Mutating a minibinder against NADPH-dependent 7-cyano-7-deazaguanine reductase

The target was NADPH-dependent 7-cyano-7-deazaguanine reductase from Wolinella succinogenes.

Target sequence, possibly a single domain: MRYGEMEVKNFNPEEIEVWPNRNDRHYTIKITLPEFSCLCPRSGYPDYATVYIEYVPSSLVVELKAIKLYINSFRDRHVSHEDSANEIYDLLYKKLSPKELYLKMDFNPRGNVHTIIEIDSKKN

Starting minibinder: GPSPKAKKAYKEAVKRFEKFMKENKGKISARTKNALENMKKLIYNGYATLEDFDAAKKRALKEAQQ

Structure prediction before any mutation:
Amino acid sequence: MRYGEMEVKNFNPEEIEVWPNRNDRHYTIKITLPEFSCLCPRSGYPDYATVYIEYVPSSLVVELKAIKLYINSFRDRHVSHEDSANEIYDLLYKKLSPKELYLKMDFNPRGNVHTIIEIDSKKN
Amino acid sequence: GPSPKAKKAYKEAVKRFEKFMKENKGKISARTKNALENMKKLIYNGYATLEDFDAAKKRALKEAQQ
Repeated sequence: MRYGEMEVKNFNPEEIEVWPNRNDRHYTIKITLPEFSCLCPRSGYPDYATVYIEYVPSSLVVELKAIKLYINSFRDRHVSHEDSANEIYDLLYKKLSPKELYLKMDFNPRGNVHTIIEIDSKKN
Repeated sequence: GPSPKAKKAYKEAVKRFEKFMKENKGKISARTKNALENMKKLIYNGYATLEDFDAAKKRALKEAQQ
């Protein structure tokens, strides 16, 4: 069994690895994950998206492999555009306790509709 | 299991956490409490230090002043 194969197969979102932030200056971490997918809860058709994550760390930063595995774990999940975005946002906020968090999910157009979901801690 | 060094640091972090929360009762958000609890867990596993914990406490106090 290869390392990555085991991690994807048994991934637990509550186990997303974080590390101490040891830098006191204000800075923004921007992560783009272009290969998000999930299944439409009504039709079962795949929905594809690019996930944009931007955060200003307080004491914690996320490990990049962990966030990649988490995002890939949605592949076989039946979940709406709105619910997936809010679930991802809530988990990242819980795990990172950041000063600021912004999530954008840019779903590929389907059936003449283009959905973009944005969640911004500064507006909540 | 954690090393003797990590266990000692963890016990001290727990002590500092409890004192901090008691002294700042009602001033610390659930988000900030969760960050300090995660930092204790990292110390237990050998991935963080008491210096990291104390820095997180300083950030928590700054946040509470807002």

All structures were predicted, and all changes in binding were computed from them rather than measured.

1. The first variant, A35L/N38Q, altered the binder's helix 2, where Ala35 grazed target Leu60 and Ser97 and Asn38 rested against Leu60. Predicted binding was essentially unchanged, and the starting design was retained. Leu35 packed against target Ser59, Leu60 and Ser97, while Gln38 added packing and hydrogen bonds with Lys95. Losses elsewhere may have offset these gains: binder Arg31 gave up a backbone hydrogen bond to Ser97, and binder Leu42 left target Trp19.

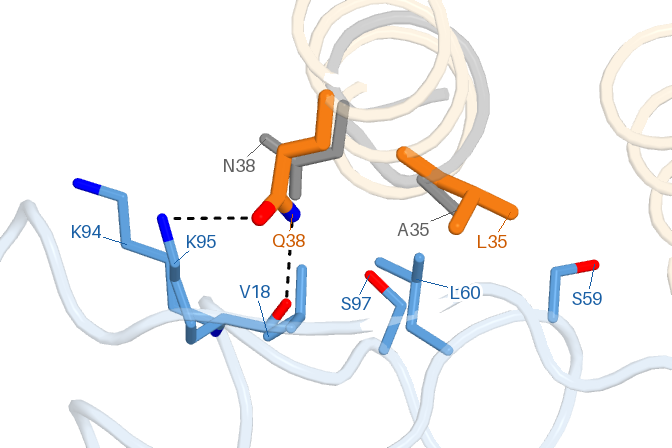
A35L/N38Q, with old side chains in gray, new ones in orange and target residues, including Ser59, Leu60, Lys95 and Ser97, in blue. In every panel, a dashed line is a polar contact in that particular model; only those that persist from model to model count as bonds in the text.

2. L42V/D52E shortened Leu42, which lay against target Trp19 and Pro20, and lengthened Asp52 in helix 3, which touched Pro20 and formed a salt bridge with target Arg22. The pair was predicted to destabilize the complex. The binder could not be placed reliably, leaving the cause unknown.

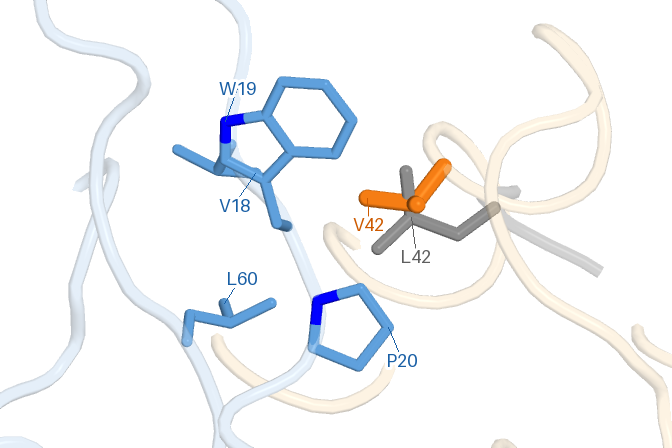
L42V beside target Val18, Trp19, Pro20 and Leu60.

3. A9L/A35R replaced Ala9 in helix 1, which had no consistent target contact, and Ala35, at the edge of target Leu60 and Ser97. Predicted binding was weaker, and no dependable binding geometry emerged. Arginine may have been too bulky for position 35, but its effect could not be separated from that of A9L.

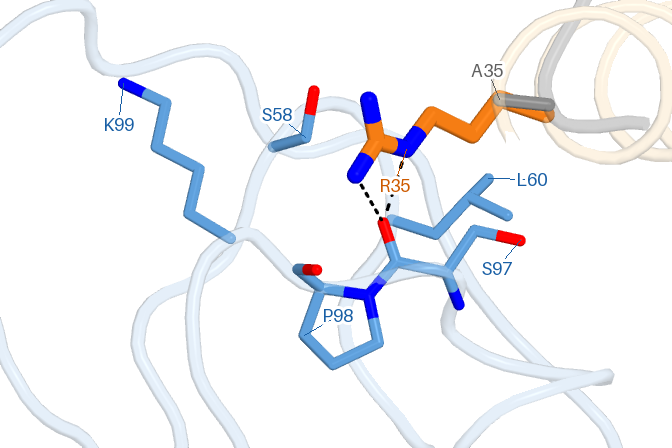
A35R near target Ser58, Leu60, Ser97 and Lys99.

4. R31V/T49Q changed Arg31 in helix 2, which packed against target Tyr93 and hydrogen-bonded to Ser97 and Pro98, and Thr49, a loop residue without a steady partner. By the score, the variant was about level with the starting design, which was kept. Its placement was uncertain, so the tie was weak evidence that Arg31 was dispensable.

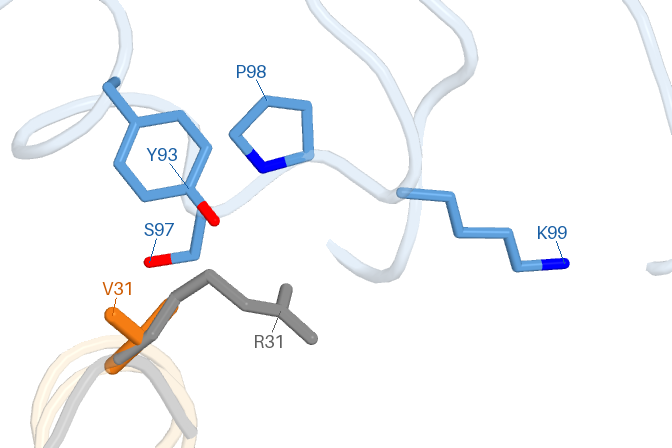
R31V with target Tyr93, Ser97, Pro98 and Lys99.

5. Both mutations in A48D/T49W fell in the binder's loop, where Ala48 brushed target Pro20 and Arg22 and Thr49 made no lasting contact. The variant was inferior by the score. There was no trustworthy model of its contacts to explain why.

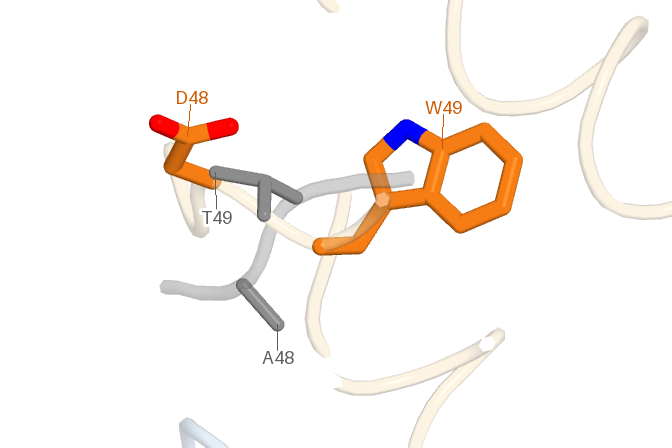
A48D/T49W, with the old binder superimposed on the new pose and no target residue near enough to draw.

6. A35G/N38Q removed the Ala35 methyl group near target Leu60 and Ser97 and lengthened Asn38, which leaned on Leu60. Predicted binding was stronger, and this became the best design so far. The Gly35 backbone hydrogen-bonded to Ser97, and Gln38 maintained the Leu60 contact. Variant 1 differed only in having leucine at position 35, so glycine was the better of the two, perhaps because it let the helix approach more closely.

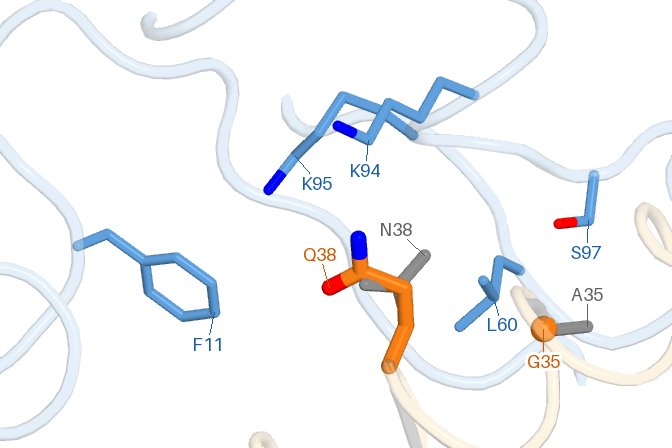
A35G/N38Q near target Leu60, Lys94, Lys95 and Ser97, with the old binder superimposed on the new pose.

7. G35A/A56M restored alanine where Gly35 bonded to target Ser97 and enlarged Ala56 in helix 3, which skimmed target Ser59. Together they were predicted to destabilize the complex. Met56 packed against Ser59 and Leu60, and binder Arg31 and Arg59 gained hydrogen bonds. However, the backbone bond at position 35 vanished, and binder Met39 and Leu42 lost packing. A poorer seating of helix 2 may have outweighed the additions.

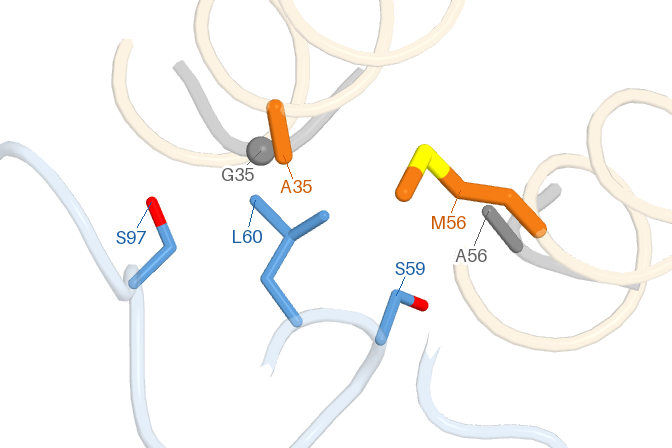
G35A/A56M beside target Ser59, Leu60 and Ser97.

8. Q38W/N45T replaced Gln38, which contacted target Leu60, and Asn45, a helix 2 residue with no regular partner. The result was weaker predicted binding. The binder's position was unresolved, so a poor fit of the large indole ring remained a conjecture.

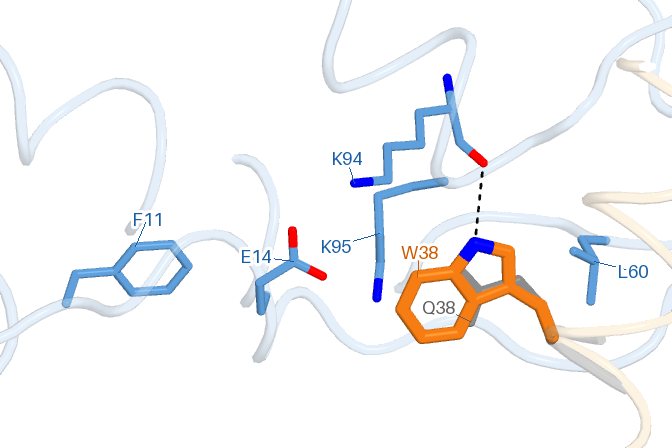
Q38W among target Phe11, Glu14, Leu60, Lys94 and Lys95.

9. The single mutation Y47R altered a loop tyrosine that, in the best design so far, only brushed target Pro20 and Arg22. It was predicted to stabilize the complex and was carried forward. Arg47 lay against target Glu17 and Trp19 and formed a salt bridge with Glu17. Arginine probably suited this patch by combining a long packing surface with a positive charge.

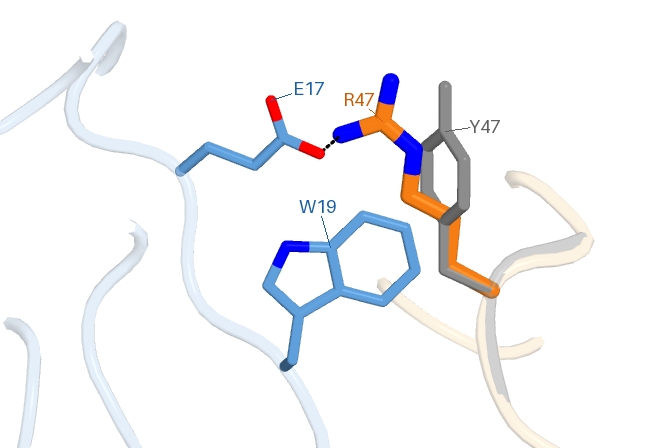
Y47R with target Glu17 and Trp19.

10. R47P exchanged that arginine, the partner of target Glu17 and Trp19, for proline. Predicted binding weakened. Pro47 made only glancing contact with target Val18, Pro20 and Arg22, and binder Leu42 lost its packing against Pro20. New contacts elsewhere apparently could not compensate for the missing salt bridge and packing.

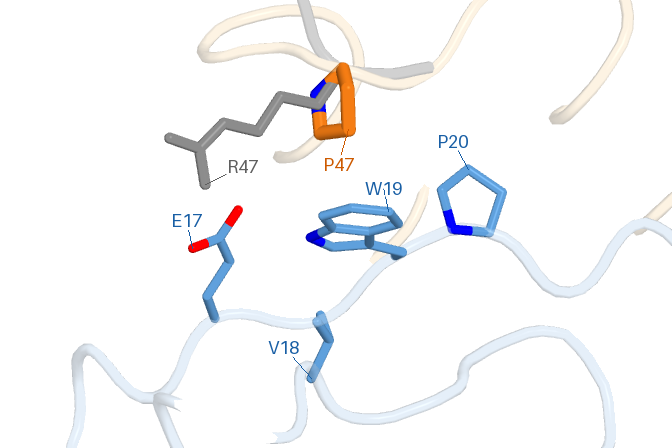
R47P beside target Glu17, Val18, Trp19 and Pro20.

11. Q38G removed the side chain that rested on target Leu60. By the score, this variant was inferior. Gly38 scarcely reached Leu60, suggesting that the lost packing mattered. Glycine also tends to loosen helices, and here it gained no backbone bond to the target as it had at position 35.

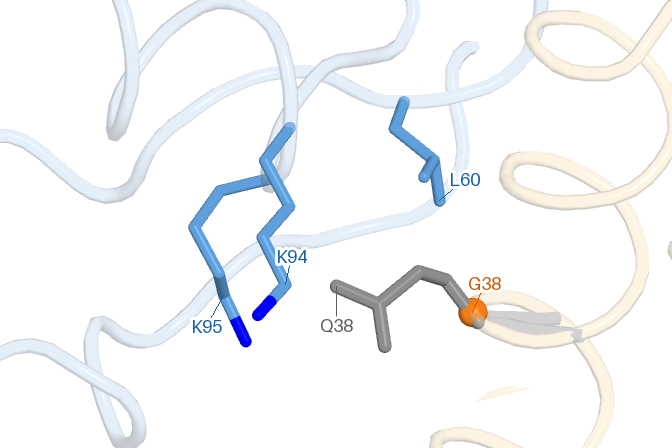
Q38G near target Leu60, Lys94 and Lys95.

12. L42V/R59K changed Leu42, then spanning target Val18, Trp19 and Pro20, and Arg59 in helix 3, which hydrogen-bonded to target Asn21 and Ser59 and paired with the charge of Asp24. The variant was superior by the score, and both mutations were kept. Val42 packed only against Val18, while Lys59 traded the salt bridge for a set of hydrogen bonds to the target backbone at Asn21, Asn23 and Ser58. Binder Gln38 also engaged target Lys95, and binder Met39 reached Leu60. Lysine's compact ammonium group may have fitted well among the backbone carbonyls, although neither mutation was tested alone.

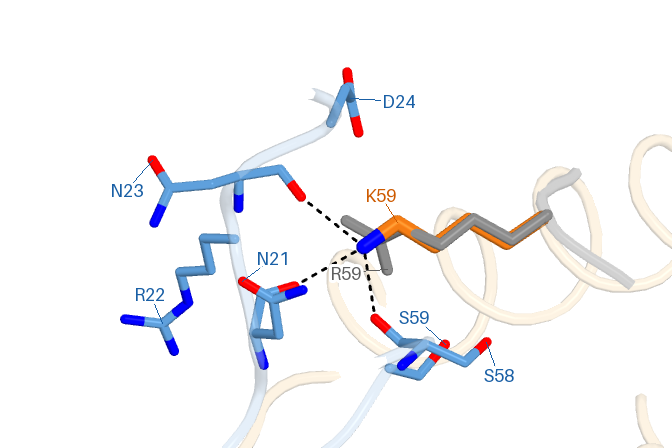
R59K among target Asn21, Asn23, Asp24, Ser58 and Ser59.

13. Q38W/K59Y put aromatic residues in place of Gln38, which contacted target Leu60 and Lys95, and Lys59, which bonded to the backbone of two target loops. Predicted binding was far weaker, and the complex could not be modelled with confidence. Both polar attachments may have been lost, but each mutation's share was unknown.

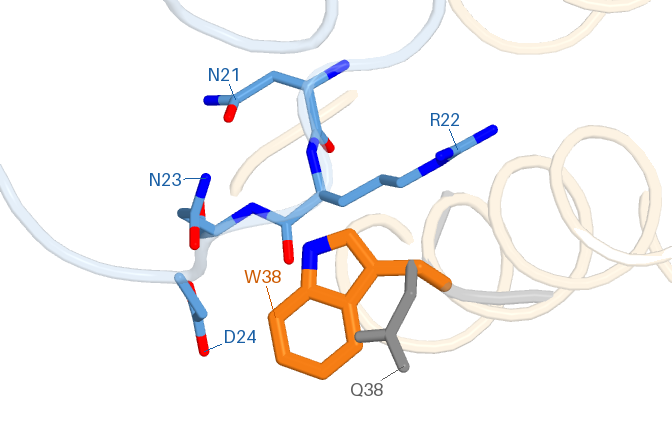
Q38W with target Asn21, Arg22, Asn23 and Asp24, the old binder superimposed on the new pose.

14. R47H replaced Arg47, which now combined its contacts at target Glu17 and Trp19 with a hydrogen bond to the Val18 backbone. Predicted binding stayed about the same, and arginine was retained. His47 hydrogen-bonded to Glu17 and packed against Trp19, while binder Lys41 came near the like charge of target Lys95. Histidine probably preserved enough of arginine's polar and packing roles.

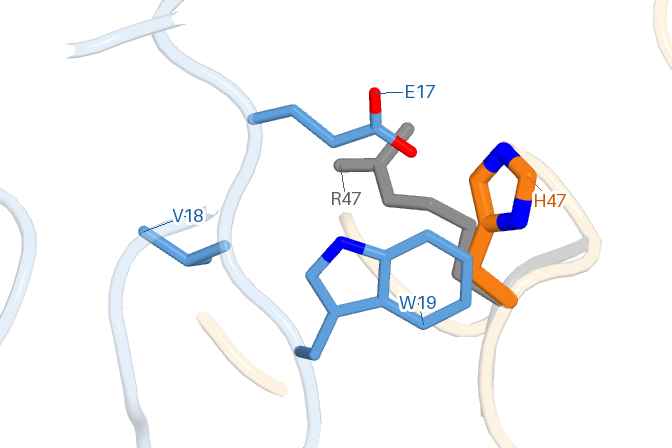
R47H beside target Glu17, Val18 and Trp19.

The best design overall was variant 12, carrying A35G/N38Q/L42V/Y47R/R59K. Its predicted binding was far stronger than that of the starting design, with moderate confidence in the modelled interface.

Final sequence: GPSPKAKKAYKEAVKRFEKFMKENKGKISARTKNGLEQMKKVIYNGRATLEDFDAAKKKALKEAQQ

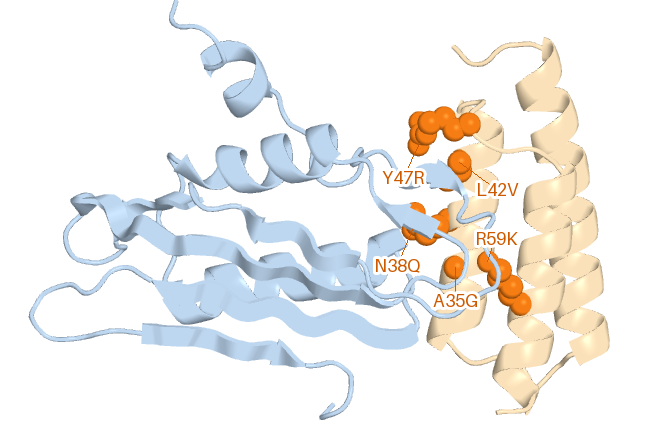
The final complex, with the target in pale blue, the binder in pale orange and side chains differing from the start as orange spheres.

The predictions favored a closely seated helix 2, with glycine at binder position 35 against target Ser97 and glutamine at 38 against Leu60 and Lys95. At binder position 47 they favored arginine or histidine, each able to bond with target Glu17 while packing on Trp19. Valine at 42 and lysine at 59 were favored as a pair, the first touching target Val18 and the second bonding to the target backbone. The modelled interface also included binder Arg31 against target Tyr93, Met39 against Pro20 and Leu60, and Asp52 paired with Arg22, although none was shown to be essential.

The predictions disfavored glycine at 38 and proline at 47. Tryptophan at 38, arginine at 35 and tyrosine at 59 also warranted caution, but appeared only alongside other mutations. Added packing alone did not ensure stronger predicted binding, and this surface seemed to prefer well-placed polar groups to extra bulk.